# Editing a minibinder against a Nonomuraea fuscirosea caspase family protein

The surface covered by this binder is a largely hydrophobic patch, formed by a helix and an exposed β-strand edge and bordered by charged residues. It belongs to a caspase family protein from Nonomuraea fuscirosea. The 67-residue minibinder lays its first helix across the patch and pairs its third strand with the target's strand.

Target sequence: MSGGRKALIIANDVYENPSLGRLRSPVQDARALARALGDPGIGGFEVRVVHNEPAYQMAGHIEDFFLDAVPGGLLVLHLSCHGVKSESGELFFAARNTRPNRLGSTAVPADFVQRCMRGSRSRSIVLFLDCLPT

Starting binder: MAREKIYKKIAKAIIKILDAFEDGDFEDYDIKFEVDDEDADLKATYYEASEDQPIAIISLDYENKKK

Structure prediction before any mutation:
Amino acid sequence: MSGGRKALIIANDVYENPSLGRLRSPVQDARALARALGDPGIGGFEVRVVHNEPAYQMAGHIEDFFLDAVPGGLLVLHLSCHGVKSESGELFFAARNTRPNRLGSTAVPADFVQRCMRGSRSRSIVLFLDCLPT
Amino acid sequence: MAREKIYKKIAKAIIKILDAFEDGDFEDYDIKFEVDDEDADLKATYYEASEDQPIAIISLDYENKKK
């Protein structure tokens, strides 16, 4: 039954930098999604919810999630956070410690998430983004 | 609760997309929701992350009504 249906939900609504405004109830929404995905009558997913971590920990959760995937499994990653573009147009996902002028060391690049997905042995992936642009 | 119903619908949409991947169906999704005078739109874009590994990127956008 545990045939590799796993979901990771990351919801950030507390930011050290005041320029990153608060999002609408992302933690409560994350819990509602987790209940639905985890419901045996709906998704039967093994679901983990994390929130408001610094970029290092956020990226580590994403990397572990895709590296630990069961071959042929089904994965759902949900990101509810600020999306911030660098001057070169690269998209970053904001974490608790994100500084908009130091994205490379304080945020999670979208390219990093894409590389993790590409490296996964899962059968298929849904990336559900609920990201507020800046 | 209205938020609980929305996320149940979103979860069901996610499951439907994952099921469609098994059949090789990569159809456009444009699912509309309405809660408390807000319109929200769930759209999907499909691609392959690696050989024979389909991915859907889905997003939820809100349209607000003025009071």

All structures and binding outcomes here are computed rather than measured. Each mutant is made from, and compared with, the best design so far, called the working design.

## Mutant 1: positions 7 and 22

The edits are Y to L at position 7 and E to W at position 22, both in the binder's first helix. Y7 hydrogen-bonds to target D29 and packs against D29, A32 and L33, while binder E22 has no consistent partner.

The pair is a large predicted loss for binding and is discarded. No reliable bound arrangement emerges. Leucine cannot supply tyrosine's hydrogen bond, but the tryptophan may also be responsible.

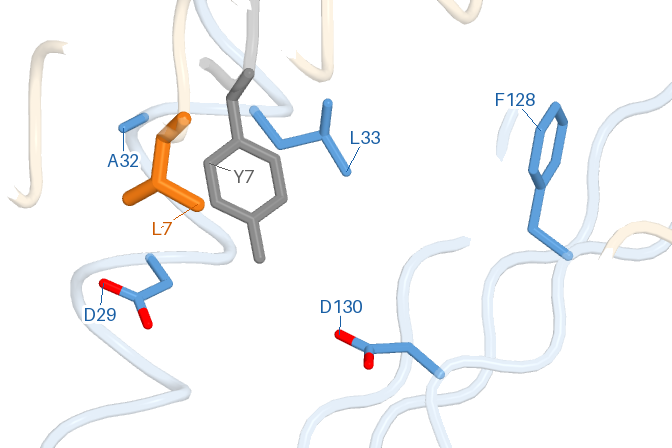
Y to L at position 7 near target D29, A32 and L33, with the old side chain gray, the new one orange and target residues blue. Dashes in these pictures mark polar contacts in a single prediction; the text counts only contacts that most of the models share.

## Mutant 2: positions 3 and 55

R to E at position 3 accompanies I to W at position 55. In the binder's helix, R3 forms a salt bridge with target D29 and lies near R24. On its third strand, I55 rests against target M117 and I125.

If these edits go ahead, the working design is expected to remain the better binder. E3 only grazes target Q28 and D29, W55 meets M117 and R118, and binder Q53 loses its hydrogen bond to target S122. Either charge reversal or added bulk could account for the loss.

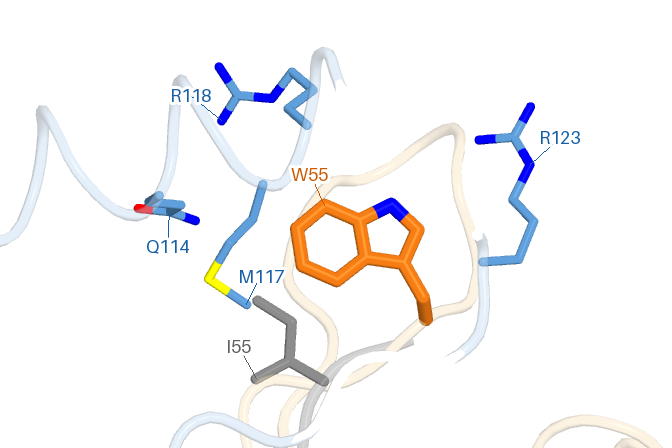
I to W at position 55 near target M117 and R118, with the old binder laid onto the new pose.

## Mutant 3: positions 18 and 21

The helix receives L to F at position 18 and F to L at position 21. L18 contacts target F45, S124 and V126, and binder F21 also leans on S124.

The pair is classed as roughly neutral for predicted affinity and is not kept. F18 additionally reaches target L74, V76 and I125, whereas L21 only brushes target I125 and V126. The effects may cancel, or both may be small.

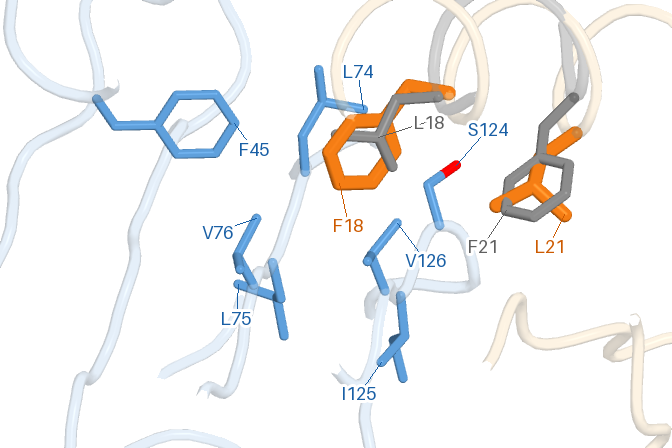
L to F at position 18 and F to L at position 21, near target F45, S124 and V126.

## Mutant 4: positions 12 and 15

The edits are K to F at position 12 and I to Y at position 15. From the helix, K12 skims target I42, and I15 sits against target I42 and G43.

The binder bearing both is predicted to fall far short of the working design, and it cannot be placed confidently on the target. Aromatic rings may be too bulky beside this target loop, although neither edit is tested alone.

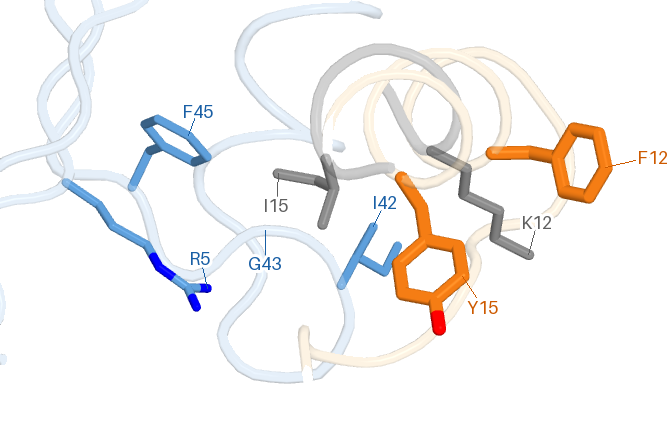
K to F at position 12 and I to Y at position 15, near target I42, G43 and F45.

## Mutant 5: position 53

The edit is Q to F at position 53, in the third strand. Q53 hydrogen-bonds to the backbone of target S120 and S122 and lies against R123.

This edit is a predicted loss for binding. F53 settles against target M117 and R118, and binder I55 loses contact with target I125. A phenyl ring cannot replace the amide's hydrogen bonds, and its packing apparently does not compensate.

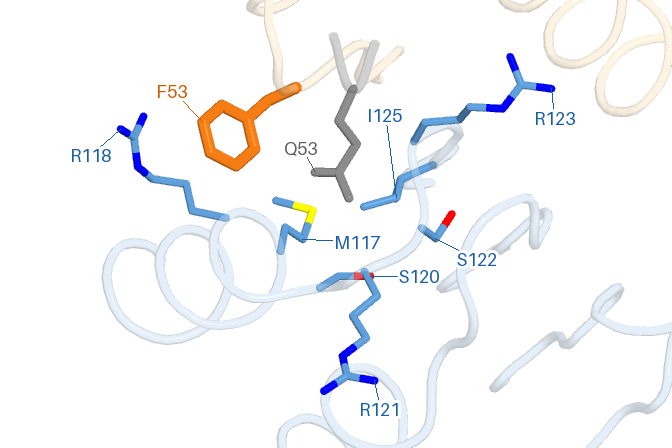
Q to F at position 53, near target M117, R118, S120 and S122.

## Mutant 6: positions 11 and 53

A to S at position 11 joins Q to F at position 53. Binder A11 nestles against A36 and L37 of the target helix, while Q53 bonds to the target's loop backbone.

With these edits made, the working design is still expected to bind better. S11 keeps alanine's contacts, and F53 again meets target M117 and R118. Since F53 is unfavorable alone, serine's effect is unclear.

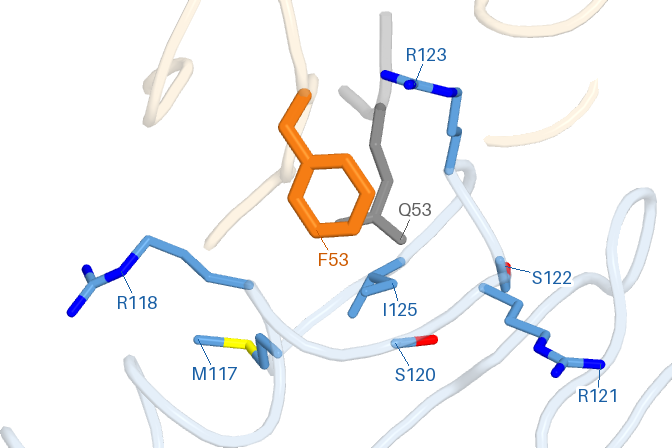
Q to F at position 53, shown with target M117, R118 and R123.

## Mutant 7: position 56

The edit is A to L at position 56. A56 pairs with target I125 and L127 through backbone hydrogen bonds.

The prediction marks this edit as affinity-reducing. L56 preserves the pairing and adds contact with target V126, but binder I14 shifts from target V76 to F128, and binder I57 loses target L129. The larger side chain probably disturbs the surrounding fit.

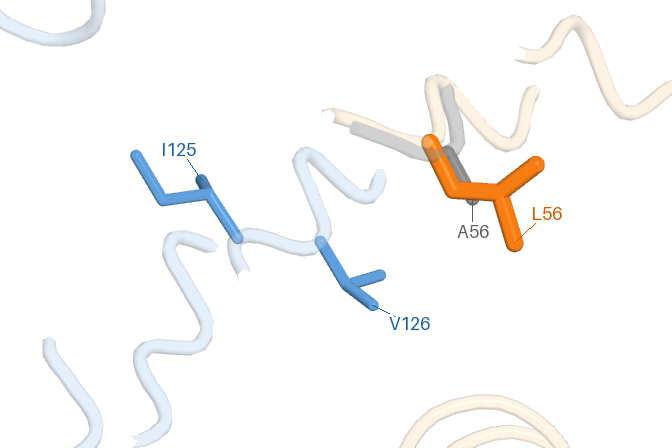
A to L at position 56, beside target I125 and V126.

## Mutant 8: position 14

The edit is I to L at position 14, where the binder's helix presses on target V76 and V126.

The binder bearing it is predicted to underperform the working design. L14 only grazes target V76, V126 and F128, and binder I57 loses its packing against target L127 and L129. Leucine and isoleucine are isomers, so the position of the branch probably matters.

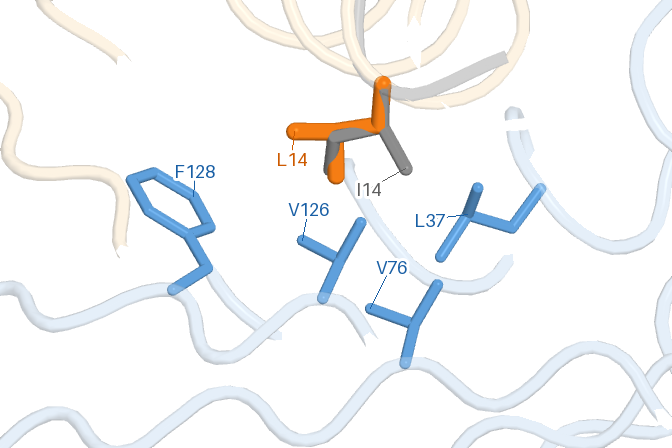
I to L at position 14, near target V76, V126 and F128.

## Mutant 9: position 54

The edit is P to K at position 54, in the third strand. P54 makes only glancing contact with target R123, S124 and I125.

This edit is a predicted gain for binding, and the mutant becomes the working design. K54 forms backbone hydrogen bonds with target R123 and I125. Proline lacks a backbone NH and restricts strand geometry, so the benefit probably comes from extended strand pairing more than from lysine's charge.

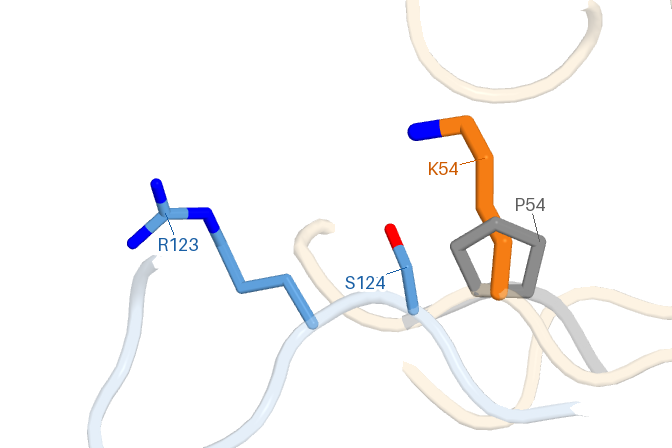
P to K at position 54, beside target R123 and S124.

## Mutant 10: positions 8 and 18

With K54 carried forward, the edits are K to S at position 8 and L to F at position 18. K8 touches target I42, and L18 now contacts target F45, L74, S124 and V126.

If both go ahead, the mutant is expected to roughly match the working design, which therefore stays. S8 skims target A36 and I42, while F18 adds target V76 and I125. Again, broader contact from phenylalanine brings no evident net benefit.

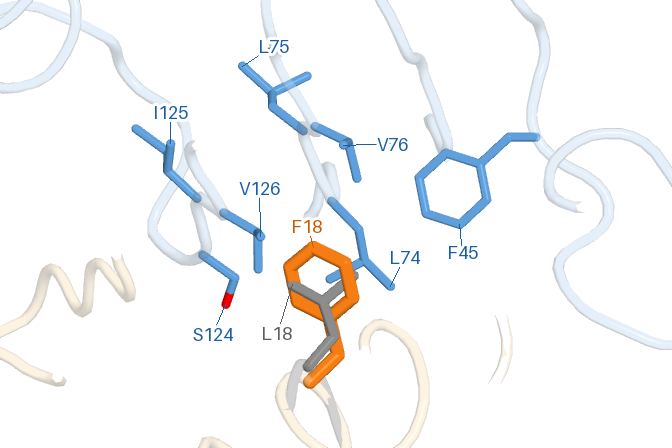
L to F at position 18, near target F45, L74, V76 and V126.

## Mutant 11: positions 52 and 53

D to K at position 52 accompanies Q to L at position 53. D52, in a binder loop, brushes target R123. Q53 rests on R123 too, and now bonds to the backbone of target M117 and S122.

The pair is classed as reducing predicted affinity. K52 remains peripheral, and L53 lies against target R123 and I125 without hydrogen bonds. Losing the amide is a plausible cause, though placing lysine near arginine may contribute.

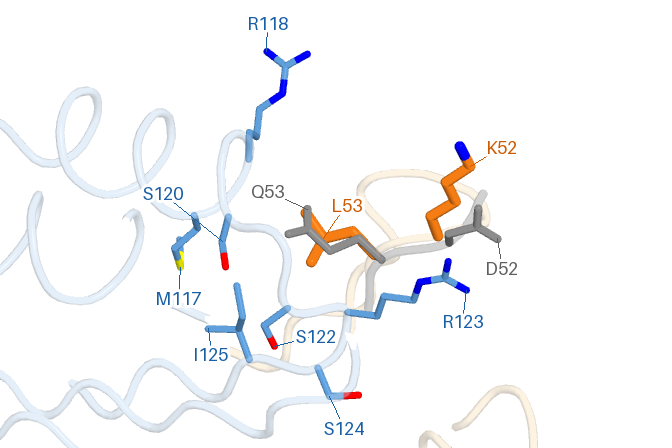
D to K at position 52 and Q to L at position 53, near target S122, R123 and I125.

## Mutant 12: positions 4 and 57

The edits are E to Y at position 4 and I to V at position 57. Helix residue E4 forms a salt bridge with target R35, and strand residue I57 contacts target L127 and L129.

The binder bearing them is predicted to perform like the working design, and neither is kept. Y4 lies along target A32, R35 and A36, and V57 retains isoleucine's partners. Ring packing may offset the lost salt bridge.

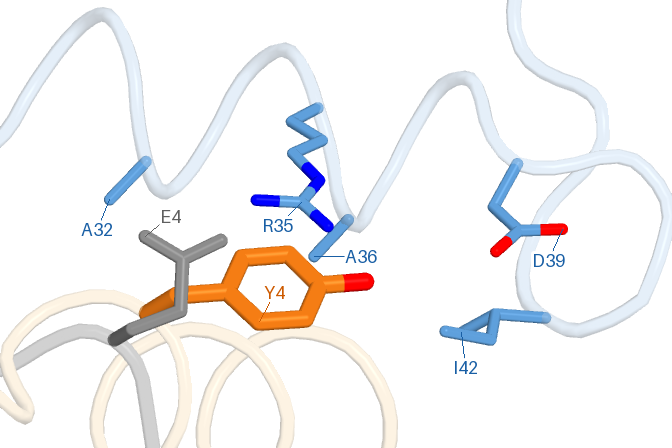
E to Y at position 4, near target A32, R35 and A36.

## Mutant 13: position 22

The edit is E to K at position 22, a helix site without persistent target contact.

It makes little difference to predicted binding and is not retained. K22 also finds no steady partner, which probably explains why the charge reversal is tolerated.

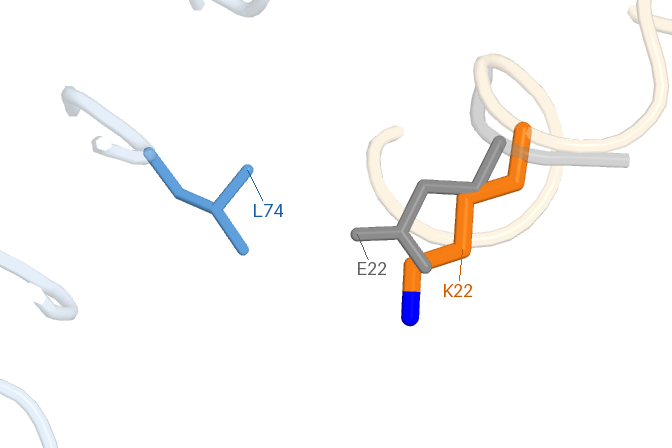
E to K at position 22, shown with target L74.

## Mutant 14: position 8

The edit is K to V at position 8, where the binder's lysine lies against target I42.

With valine in place, the mutant is expected to bind about as well as the working design, which stays. V8 keeps the contact, suggesting that a short hydrocarbon can stand in for lysine's aliphatic stem.

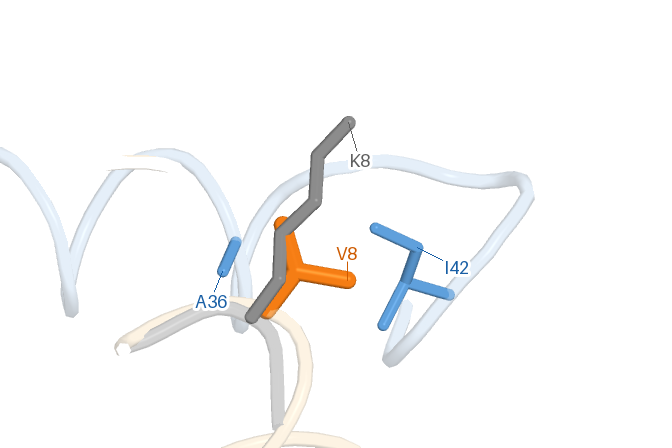
K to V at position 8, near target A36 and I42.

## Mutant 15: positions 56 and 58

The third strand receives A to R at position 56 and I to L at position 58. A56 pairs with target I125 and L127. I58 pairs with target L127 and L129 and packs against V126 and F128.

The prediction marks the pair as affinity-reducing. Both new residues keep these interactions, and binder I15 shifts from target F45 to I42. The contacts do not clearly explain the loss.

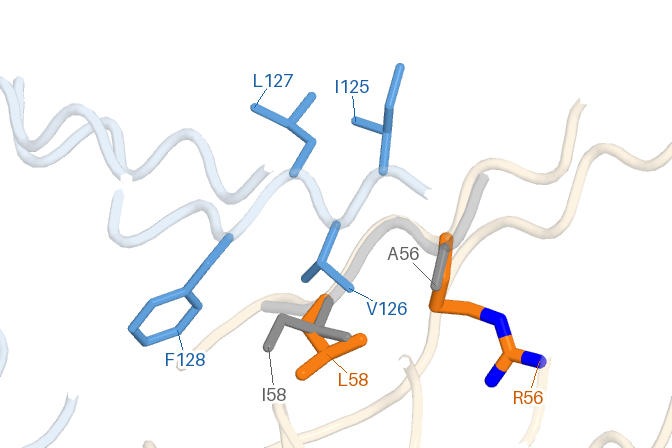
A to R at position 56 and I to L at position 58, along target I125 to F128.

## Mutant 16: positions 10 and 56

I to M at position 10 comes with A to S at position 56. Helix residue I10 rests on target F128, and A56 pairs with the target strand.

The binder bearing both is predicted to underperform the working design by a wide margin. S56 keeps the backbone bonds, but M10 has no stable target contact. Binder I14 trades target V76 and V126 for F128, and binder L18 loses target S124. Either edit, or both, may unseat the helix.

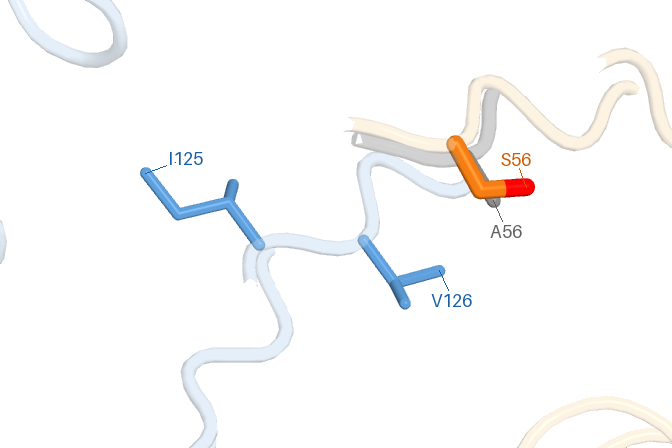
A to S at position 56, beside target I125 and V126.

## Mutant 17: position 53

The edit is Q to E at position 53. The glutamine bonds to the backbone of target M117 and S122 and touches R123.

This edit is a predicted loss for binding. E53 rests against target R118 without those bonds. Glutamate resembles glutamine in shape but, like phenylalanine and leucine, lacks a side-chain donor, suggesting that the target's backbone carbonyls need one.

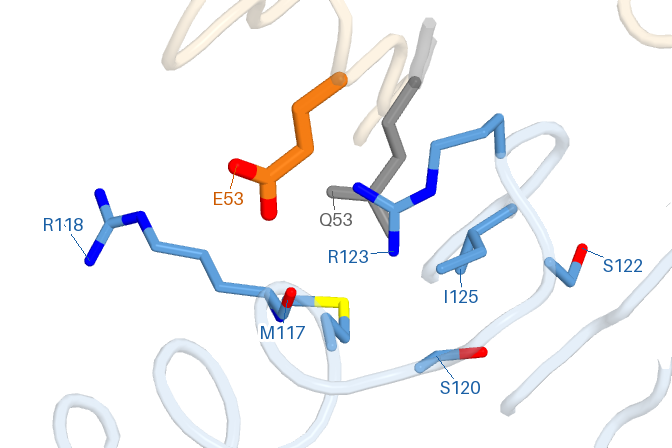
Q to E at position 53, near target M117, R118 and S122.

## Mutant 18: position 52

The edit is D to W at position 52, where the binder's loop lightly touches target R123.

If it goes ahead, the mutant is expected only to match the working design, so D52 stays. W52 packs against R123, but contact at the rim of the interface seems to add little.

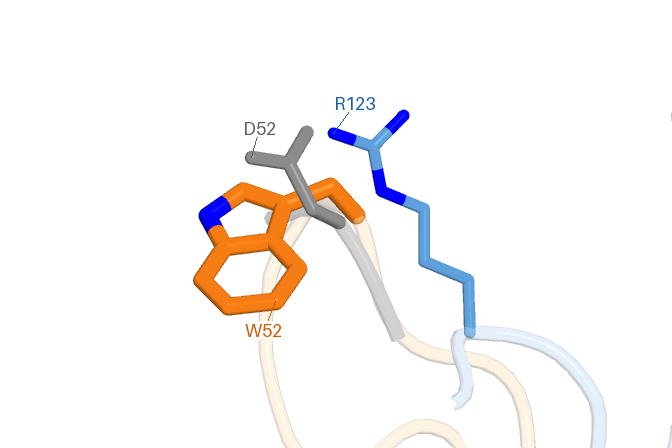
D to W at position 52, beside target R123.

## Mutant 19: positions 18 and 26

The edits are L to I at position 18 and F to L at position 26. L18 contacts target F45, L74, S124 and V126, while F26, in a binder loop, has no regular target partner.

The binder bearing both is predicted to outperform the working design and replaces it. I18 keeps only target F45, and L26 remains unengaged. Binder I14 gains target F128, and binder I15 gains target L37 and I42. Meanwhile, binder Y7 loses its hydrogen bond to target D29 and its contact with A32, and binder K8 leaves target I42. The helix may settle more favorably overall, but neither edit can be credited alone.

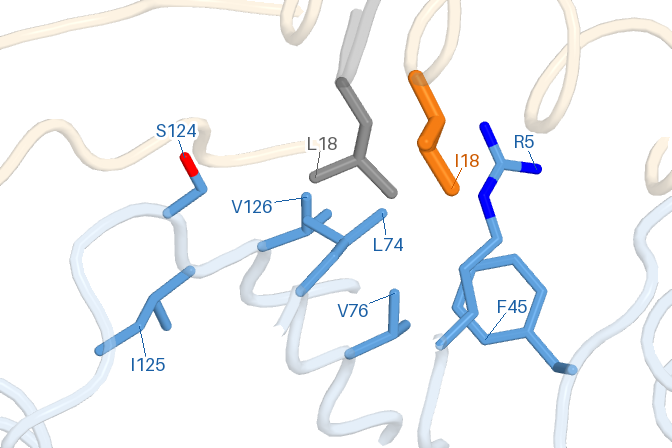
L to I at position 18, near target F45, L74 and V126.

## The resulting design and the target's preferences

The best design is mutant 19, which carries P to K at position 54, L to I at position 18 and F to L at position 26. It is predicted to bind far better than the starting binder, and its interface is modelled with confidence.

Final binder: MAREKIYKKIAKAIIKIIDAFEDGDLEDYDIKFEVDDEDADLKATYYEASEDQKIAIISLDYENKKK

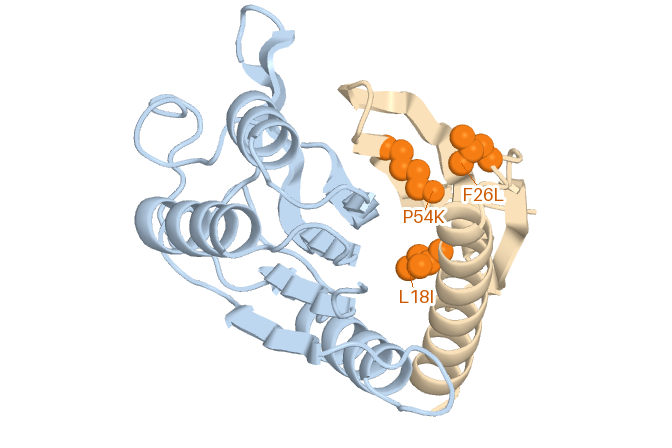
The whole final complex, with the target pale blue, the binder pale orange and side chains that differ from the start as orange spheres.

The predictions favor a binder strand whose backbone at positions 54, 56, 58 and 60 pairs with the target from R123 to L129. They prefer glutamine at 53 as a hydrogen-bond donor, a free backbone NH at 54 and alanine at 56. Hydrophobic I55, I58 and L60 cover target M117, V126 and F128.

On the binder's helix, the favored design places isoleucines at 14, 15 and 18 against target F128, L37, I42 and F45. At the rim, binder R3 and Y7 meet target D29, although their importance is inferred only from paired edits. Binder positions 4, 8, 22, 52 and 57 each tolerate some substitution.

The predictions argue against proline at 54, side chains without a donor at 53, and leucine at 14 or 56. Less directly, they also disfavor aromatic rings at 12 and 15 together. On this surface, they favor continuous backbone pairing and well-fitted aliphatic side chains over added bulk.